# Substitution Notes for a Two-Helix Minibinder Against a Halobacterial Carbohydrate-Binding Domain-Containing Protein

The target is a carbohydrate-binding domain-containing protein from Halobacteria; the sequence shown may be one domain of it.

Target sequence: MKTTAVRRVSDPVPLGGDTTGTTWDRSEPVEIDQFLWTTPEDRPGTKVRALYDENALYLHYEVADRHSYATTTTLNGSVWEDSCVEFFASLRSGVCEGYVNFEINCIGTYHLGYGPDRVNRTVVEPKTAEAIRVQTSIDGPTKRPQTDDNEWWVAAELPFDALSELSGIEVSPSPGTRWRGNFYRLRSRPEPLYAAWNPVDAPEPDFHRPSGFGELRFR

Starting binder sequence: GSSSSSSGSGSSAEEERRRQIRKLRFYIRELIRLLRKTLAEIEAYLNSGGSSDGDARDDYEDNLEQMRVYIAAIRKAIAQLRALLQ

Every structure described here, and every statement about binding, comes from computation and not from experiment, so whether any of these designs really binds is unknown.

## 1. K76E

The substitution K76E lies on helix 2 of the binder. In the starting design, which is the first incumbent, Lys76 rests against the target's loop residue Glu41 and forms a salt bridge with it.

Variant K76E is predicted to behave as a severely compromised binder, and the starting design remains the incumbent. The model does not place the variant on the target with any confidence, so no new contacts can be read. The likely reason is charge: the substitution sets a second acidic side chain opposite Glu41, where a basic one had been paired with it.

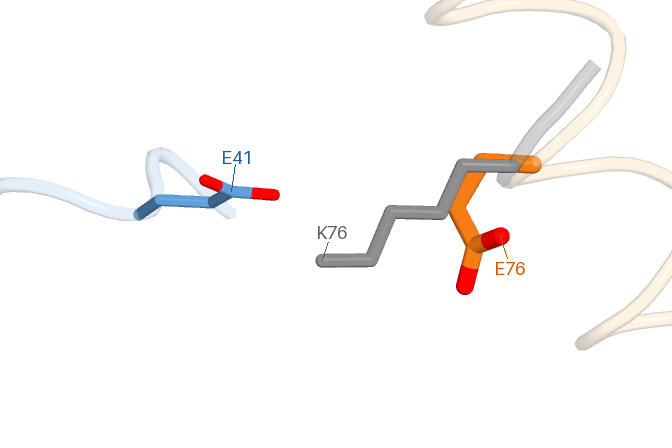
Close-up of K76E, with the old side chain in gray, the new one in orange and the target's Glu41 in blue. These views use one predicted model apiece and draw its polar contacts as dashes; the discussion ignores those that don't recur across predictions.

## 2. A73M

The substitution A73M also lies on helix 2, one turn before Lys76. In the incumbent, the small side chain of Ala73 touches the target's Glu191, a loop residue.

For the A73M variant, binding to the target probably deteriorates, and the incumbent is kept. Met73 still touches Glu191 and adds contact with the target's Pro192. Over on helix 1, however, Lys23 and Tyr27 of the binder lose contact with the target's Thr39, and Phe26 loses contact with its Thr38. A plausible reading is that the longer side chain needs more room than this spot offers, and that the gain at Pro192 does not pay for the losses on helix 1.

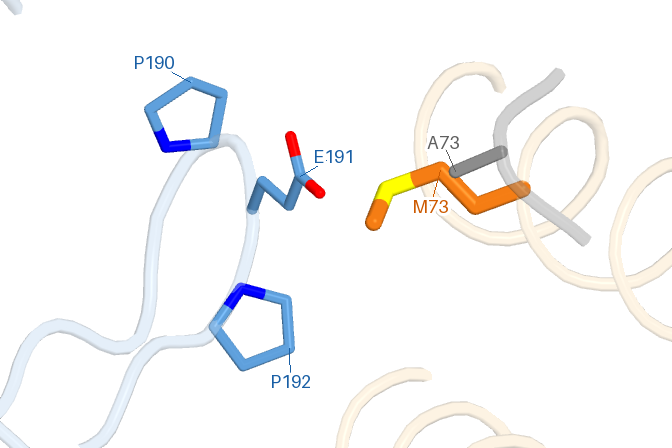
Close-up of A73M, with the target's Pro190, Glu191 and Pro192.

## 3. E30A

The substitution E30A is on helix 1. In the incumbent, Glu30 lies against the target's Pro192 and hydrogen-bonds to its Tyr194, a strand residue.

Should the binder carry E30A, its affinity for the target is predicted to fall sharply; the incumbent is unchanged. The variant has no reliable modelled placement, and its contacts therefore cannot be described. Alanine has no polar group with which to replace the hydrogen bond to Tyr194, and it offers less surface to Pro192, which probably accounts for at least part of the drop.

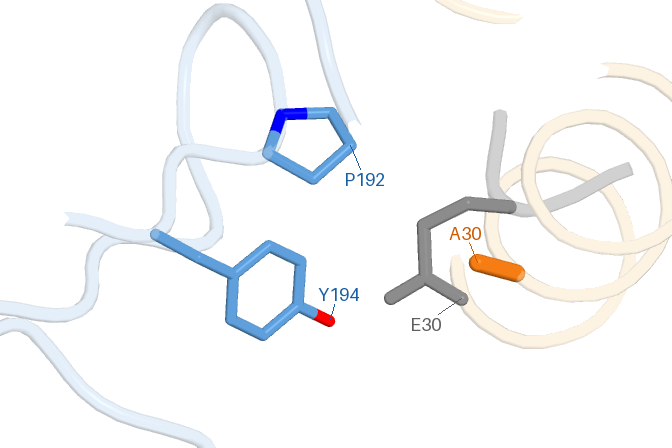
Close-up of E30A, with the target's Pro192 and Tyr194.

## 4. F26H

The substitution F26H is on helix 1. In the incumbent, Phe26 covers the target's loop residues Trp37, Thr38, Glu204 and Pro205.

It seems from the predictions that the F26H variant binds the target less strongly than the incumbent, which stays in place. His26 hydrogen-bonds to the backbone of the target's Pro203 and touches Pro203 and Glu204, but it no longer reaches Trp37, Thr38 or Pro205. Elsewhere, the binder's Glu30 gains contact with Tyr194, and a salt bridge to the target's Lys143 passes from the binder's Glu41 to its Asp59. The probable cause is polarity: histidine is a weaker hydrophobic partner than phenylalanine, and the contact with Trp37 is lost.

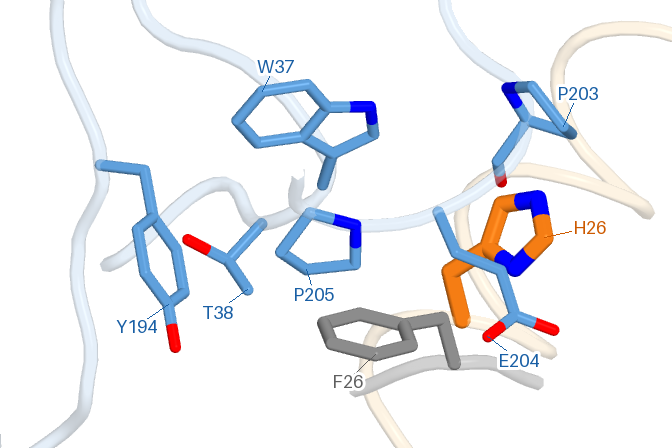
Close-up of F26H, with the target's Trp37, Thr38, Tyr194, Pro203, Glu204 and Pro205.

## 5. E41Y

The substitution E41Y is towards the end of helix 1. In the incumbent, the binder's Glu41 forms salt bridges with two basic loop residues of the target, Lys143 and Arg189.

For the E41Y variant, the predicted strength of binding persists, at about the level of the incumbent, which is retained. Tyr41 makes only slight contact with the target's Tyr69 and Arg189. At the same time, the binder's Asp59, on helix 2, takes up a salt bridge with Lys143. That replacement may offset part of what is lost at position 41, since one acidic side chain stands in for another beside the same lysine.

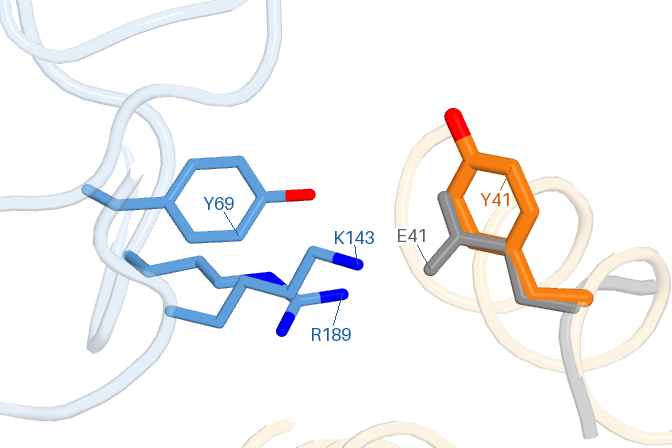
Close-up of E41Y, with the target's Tyr69, Lys143 and Arg189.

## 6. Y27N

The substitution Y27N is on helix 1. In the incumbent, Tyr27 lies against the target's Thr38, Thr39 and Pro192 and hydrogen-bonds to its Glu191.

Variant Y27N is predicted to behave as a severely compromised binder, and the incumbent does not change. The model gives no trustworthy placement of this variant, so its contacts remain undefined. Asparagine is polar but much smaller than tyrosine and has no aromatic ring, so it probably cannot cover the same threonine and proline surface.

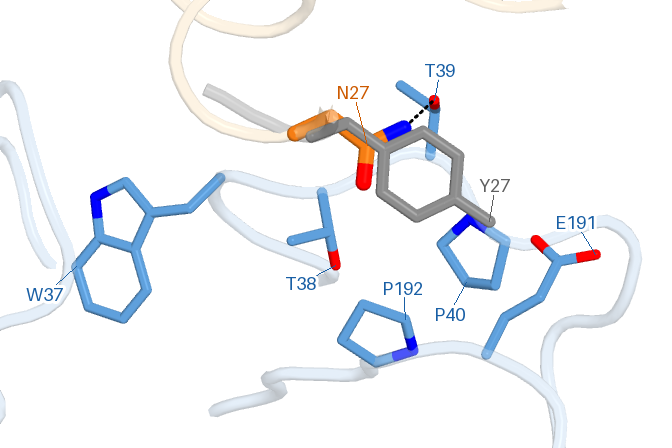
Close-up of Y27N, with the target's Trp37, Thr38, Thr39, Pro40, Glu191 and Pro192.

## 7. T38V

The substitution T38V concerns the binder's own Thr38, on helix 1, and not the target's residue of the same number. In the incumbent, this side chain makes no more than marginal contact with the target's Arg189.

For the T38V variant, binding to the target probably persists unchanged, and the incumbent is kept. Val38 is as marginal to Arg189 as the threonine was, while the binder's Asp59 gains a salt bridge with the target's Lys143. Threonine and valine are close in size, and with so little contact at stake a steady prediction is unsurprising.

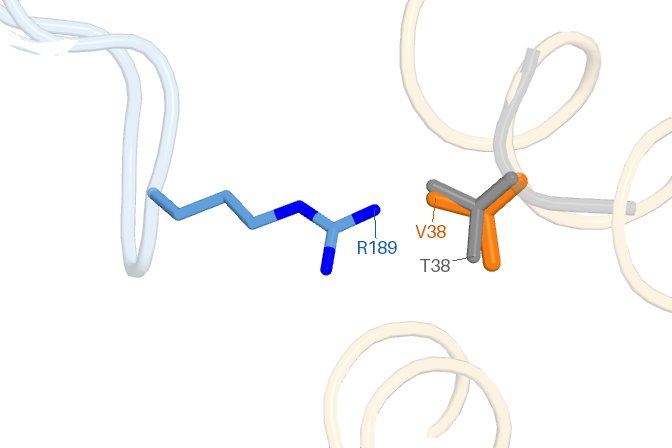
Close-up of T38V in the binder, with the target's Arg189.

## 8. D62A

The substitution D62A is on helix 2. In the incumbent, Asp62 sits near three basic loop residues of the target, Lys143, Arg144 and Arg189, but makes only faint contact with them.

Should the binder carry D62A, its affinity for the target is predicted to rise. The variant becomes the incumbent, and D62A is carried forward. Ala62 now lies against Arg144. Nearby, the binder's Asp59 forms a salt bridge with Arg144, and its Glu41 hydrogen-bonds to the target's Tyr69. Removing an acidic side chain from a basic patch would not be expected to help on charge alone. One possibility is that the smaller alanine leaves room for these neighbors to engage.

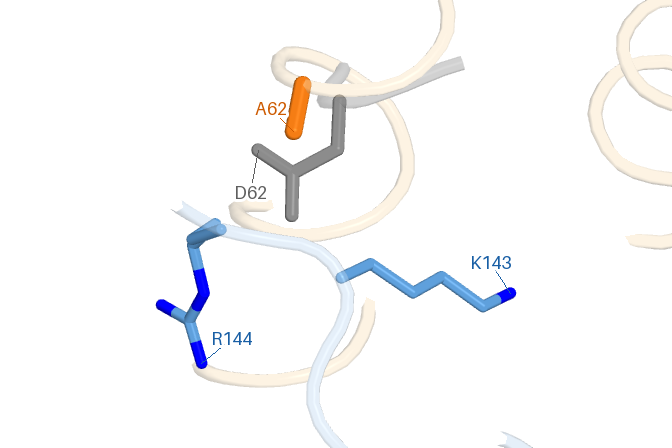
Close-up of D62A, with the target's Lys143 and Arg144.

## 9. N63W

The substitution N63W, also on helix 2, is made on the incumbent carrying D62A. There, Asn63 hydrogen-bonds to the target's Arg189.

It seems from the predictions that the N63W variant binds the target less strongly than the incumbent, which is retained. Trp63 lies against Lys143 instead, the hydrogen bond to Arg189 is gone, and the binder's Glu41 loses its salt bridge with Lys143. The likely explanation is that a bulky, largely hydrophobic side chain is a poor exchange for polar pairing in a patch of basic residues.

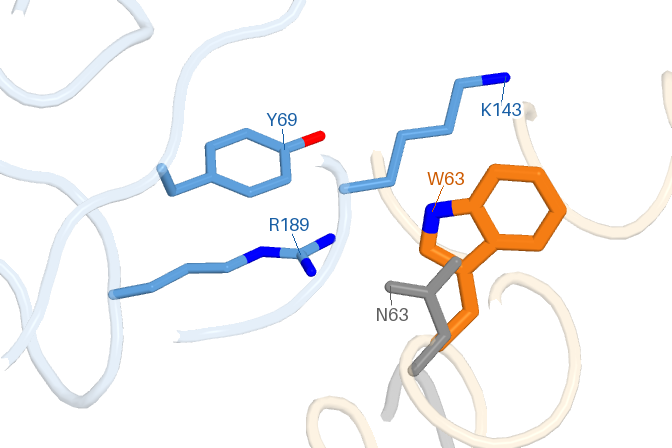
Close-up of N63W, with the target's Tyr69, Lys143 and Arg189.

## 10. F26I

The substitution F26I returns to position 26 on helix 1. In the incumbent, Phe26 still covers the target's Trp37, Thr38, Glu204 and Pro205.

For the F26I variant, the predicted strength of binding grows. It becomes the incumbent, which now carries D62A + F26I. Ile26 keeps contact with Trp37 and Pro205 only, while the binder's Glu30 gains contacts with the target's Thr38, Tyr194 and Pro205. Other contacts disappear: Lys23 with Trp37, the binder's Thr38 with Arg189, and Glu41 with Tyr69. Isoleucine is smaller than phenylalanine yet still hydrophobic, which may suit Trp37 and Pro205, but this mixed set of changes does not fully explain the gain.

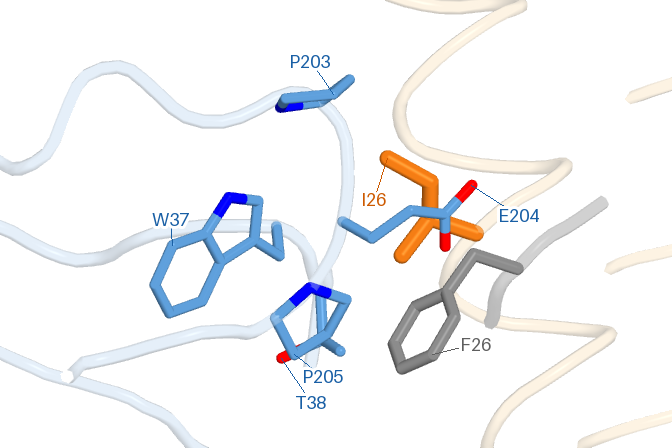
Close-up of F26I, with the target's Trp37, Thr38, Pro203, Glu204 and Pro205.

## 11. N63D

The substitution N63D returns to position 63 on helix 2. In the incumbent, Asn63 hydrogen-bonds to the target's Arg189.

Variant N63D is predicted to behave as an improved binder. It becomes the incumbent, which now carries D62A + F26I + N63D. Asp63 forms salt bridges with both Lys143 and Arg189. Around it, the binder's Glu41 gains a salt bridge with Lys143, its Glu65 gains one with Arg144, and its Thr38 hydrogen-bonds to Arg189. The contacts that Glu30 gained with F26I are lost again. The probable reason is charge: aspartate is nearly the same size as asparagine but carries a negative charge, which suits two basic neighbors.

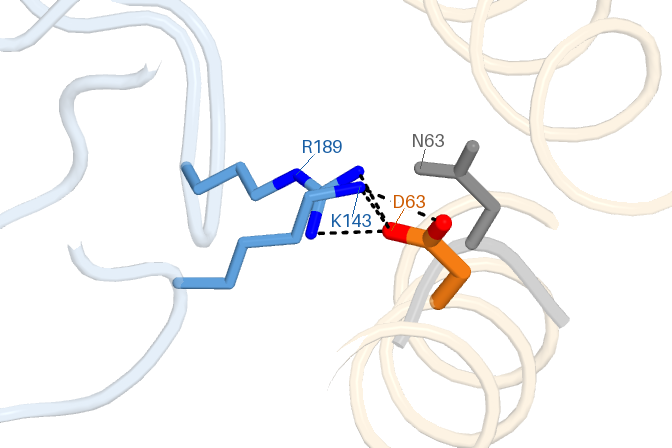
Close-up of N63D, with the target's Lys143 and Arg189.

## 12. K37N

The substitution K37N is on helix 1. In the incumbent, Lys37 forms a salt bridge with the target's Glu81, a helix residue.

For the K37N variant, binding to the target probably deteriorates, so the incumbent stands. Asn37 makes only slight contact with Glu81, and the binder's Glu41 loses its salt bridge with Arg189. Asparagine is shorter than lysine and uncharged, so it cannot replace the ionic pairing with Glu81.

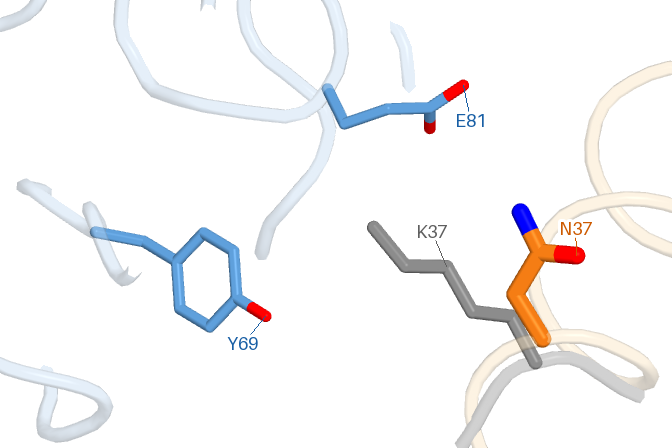
Close-up of K37N, with the target's Tyr69 and Glu81.

## 13. K23E

The substitution K23E is near the start of helix 1. In the incumbent, Lys23 makes only glancing contact with the target's Phe35, Trp37 and Thr38.

Should the binder carry K23E, its affinity for the target is predicted to hold steady, and the incumbent is unchanged. Glu23 lies against Trp37 and Thr39, a somewhat fuller set of contacts that brings no predicted gain. Neither side chain forms a salt bridge here, which may be why reversing the charge matters so little.

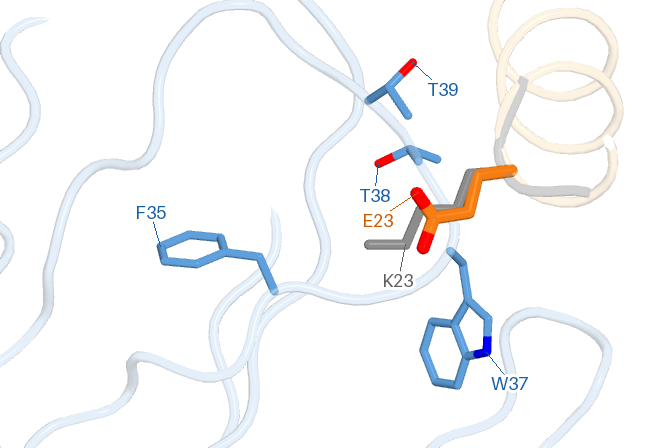
Close-up of K23E, with the target's Phe35, Trp37, Thr38 and Thr39.

## 14. T38V

The substitution T38V is made again, now on the incumbent carrying D62A + F26I + N63D. In this setting, the binder's Thr38 hydrogen-bonds to the target's Arg189.

It seems from the predictions that the T38V variant binds the target about as strongly as the incumbent, which is kept. Val38 cannot form that hydrogen bond and only grazes Arg189. The bond therefore appears to contribute little, perhaps because the acidic residues Glu41 and Asp63 already pair with the same arginine.

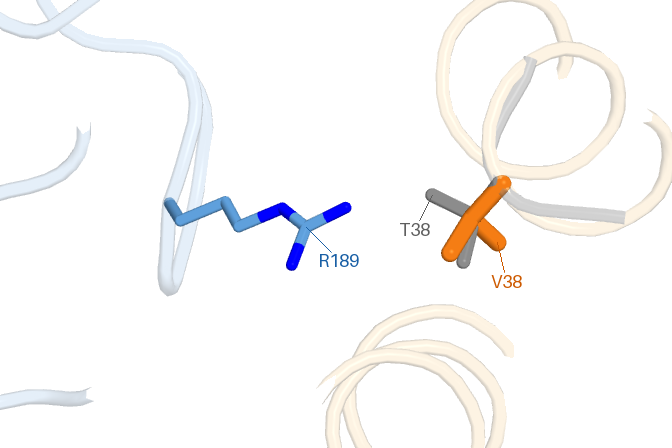
Close-up of T38V in the binder carrying D62A + F26I + N63D, with the target's Arg189.

## 15. I32R

The substitution I32R is on helix 1. In the incumbent, Ile32 has no lasting contact with the target.

For the I32R variant, the predicted strength of binding persists, and the incumbent is retained. Arg32 makes no lasting contact either, which fits the absence of any clear change.

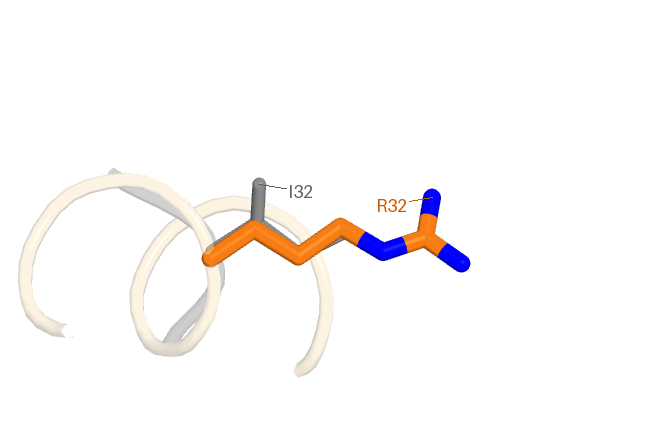
Close-up of I32R, with no target residue close enough to be drawn.

## Final design

The best design overall carries D62A + F26I + N63D and is predicted to bind far more strongly than the starting design.

Final binder sequence: GSSSSSSGSGSSAEEERRRQIRKLRIYIRELIRLLRKTLAEIEAYLNSGGSSDGDARDDYEADLEQMRVYIAAIRKAIAQLRALLQ

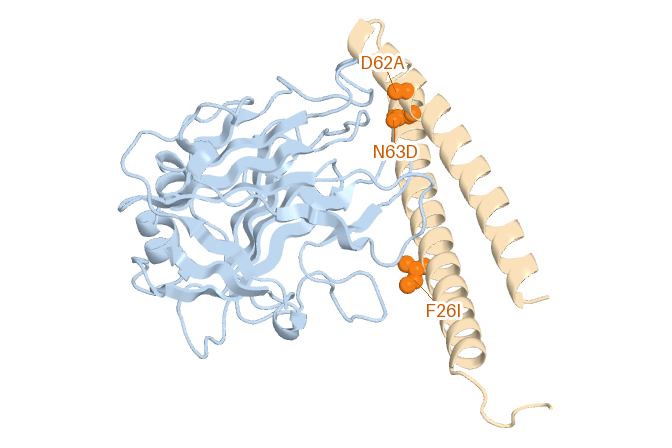
The whole final complex, with the target in pale blue, the binder in pale orange and the side chains that differ from the start as orange spheres.

## What this target favors in a binder

The predictions favor a two-helix binder that matches hydrophobic, acidic and basic side chains to separate parts of the target.

On helix 1, position 26 calls for a hydrophobic side chain against Trp37 and Pro205. Isoleucine is preferred to phenylalanine in the background where the two are compared, and histidine is disfavored. Tyr27 and Glu30 appear to be the most demanding positions on this helix: the first covers the threonines and Pro192 and bonds to Glu191, the second bonds to Tyr194, and the small replacements tried at each are predicted to cost a great deal.

The basic patch of Lys143, Arg144 and Arg189 favors acidic partners, but only where they fit. Aspartate is preferred at position 63, ahead of asparagine, while tryptophan falls behind asparagine. At position 62, alanine is preferred to aspartate, so adding negative charge everywhere is not the lesson. Glu41 contributes salt bridges, yet tyrosine is tolerated there in the starting background.

The target's acidic residues favor basic partners: Lys76 for Glu41 and Lys37 for Glu81. Reversing the charge at position 76 is to be avoided, as is replacing Lys37 with a short neutral side chain. Position 73 favors a small residue over methionine.

Positions 23, 32 and 38 tolerate the changes tried and offer room for other design needs. Arg29 and Arg33, which pair with Glu204 and Glu81, and Leu34, Gln66, Val69 and Tyr70, which meet the loop from Ser188 to Pro192, also belong to the final modelled interface. None of them is varied here, so their importance remains an expectation drawn from contacts alone.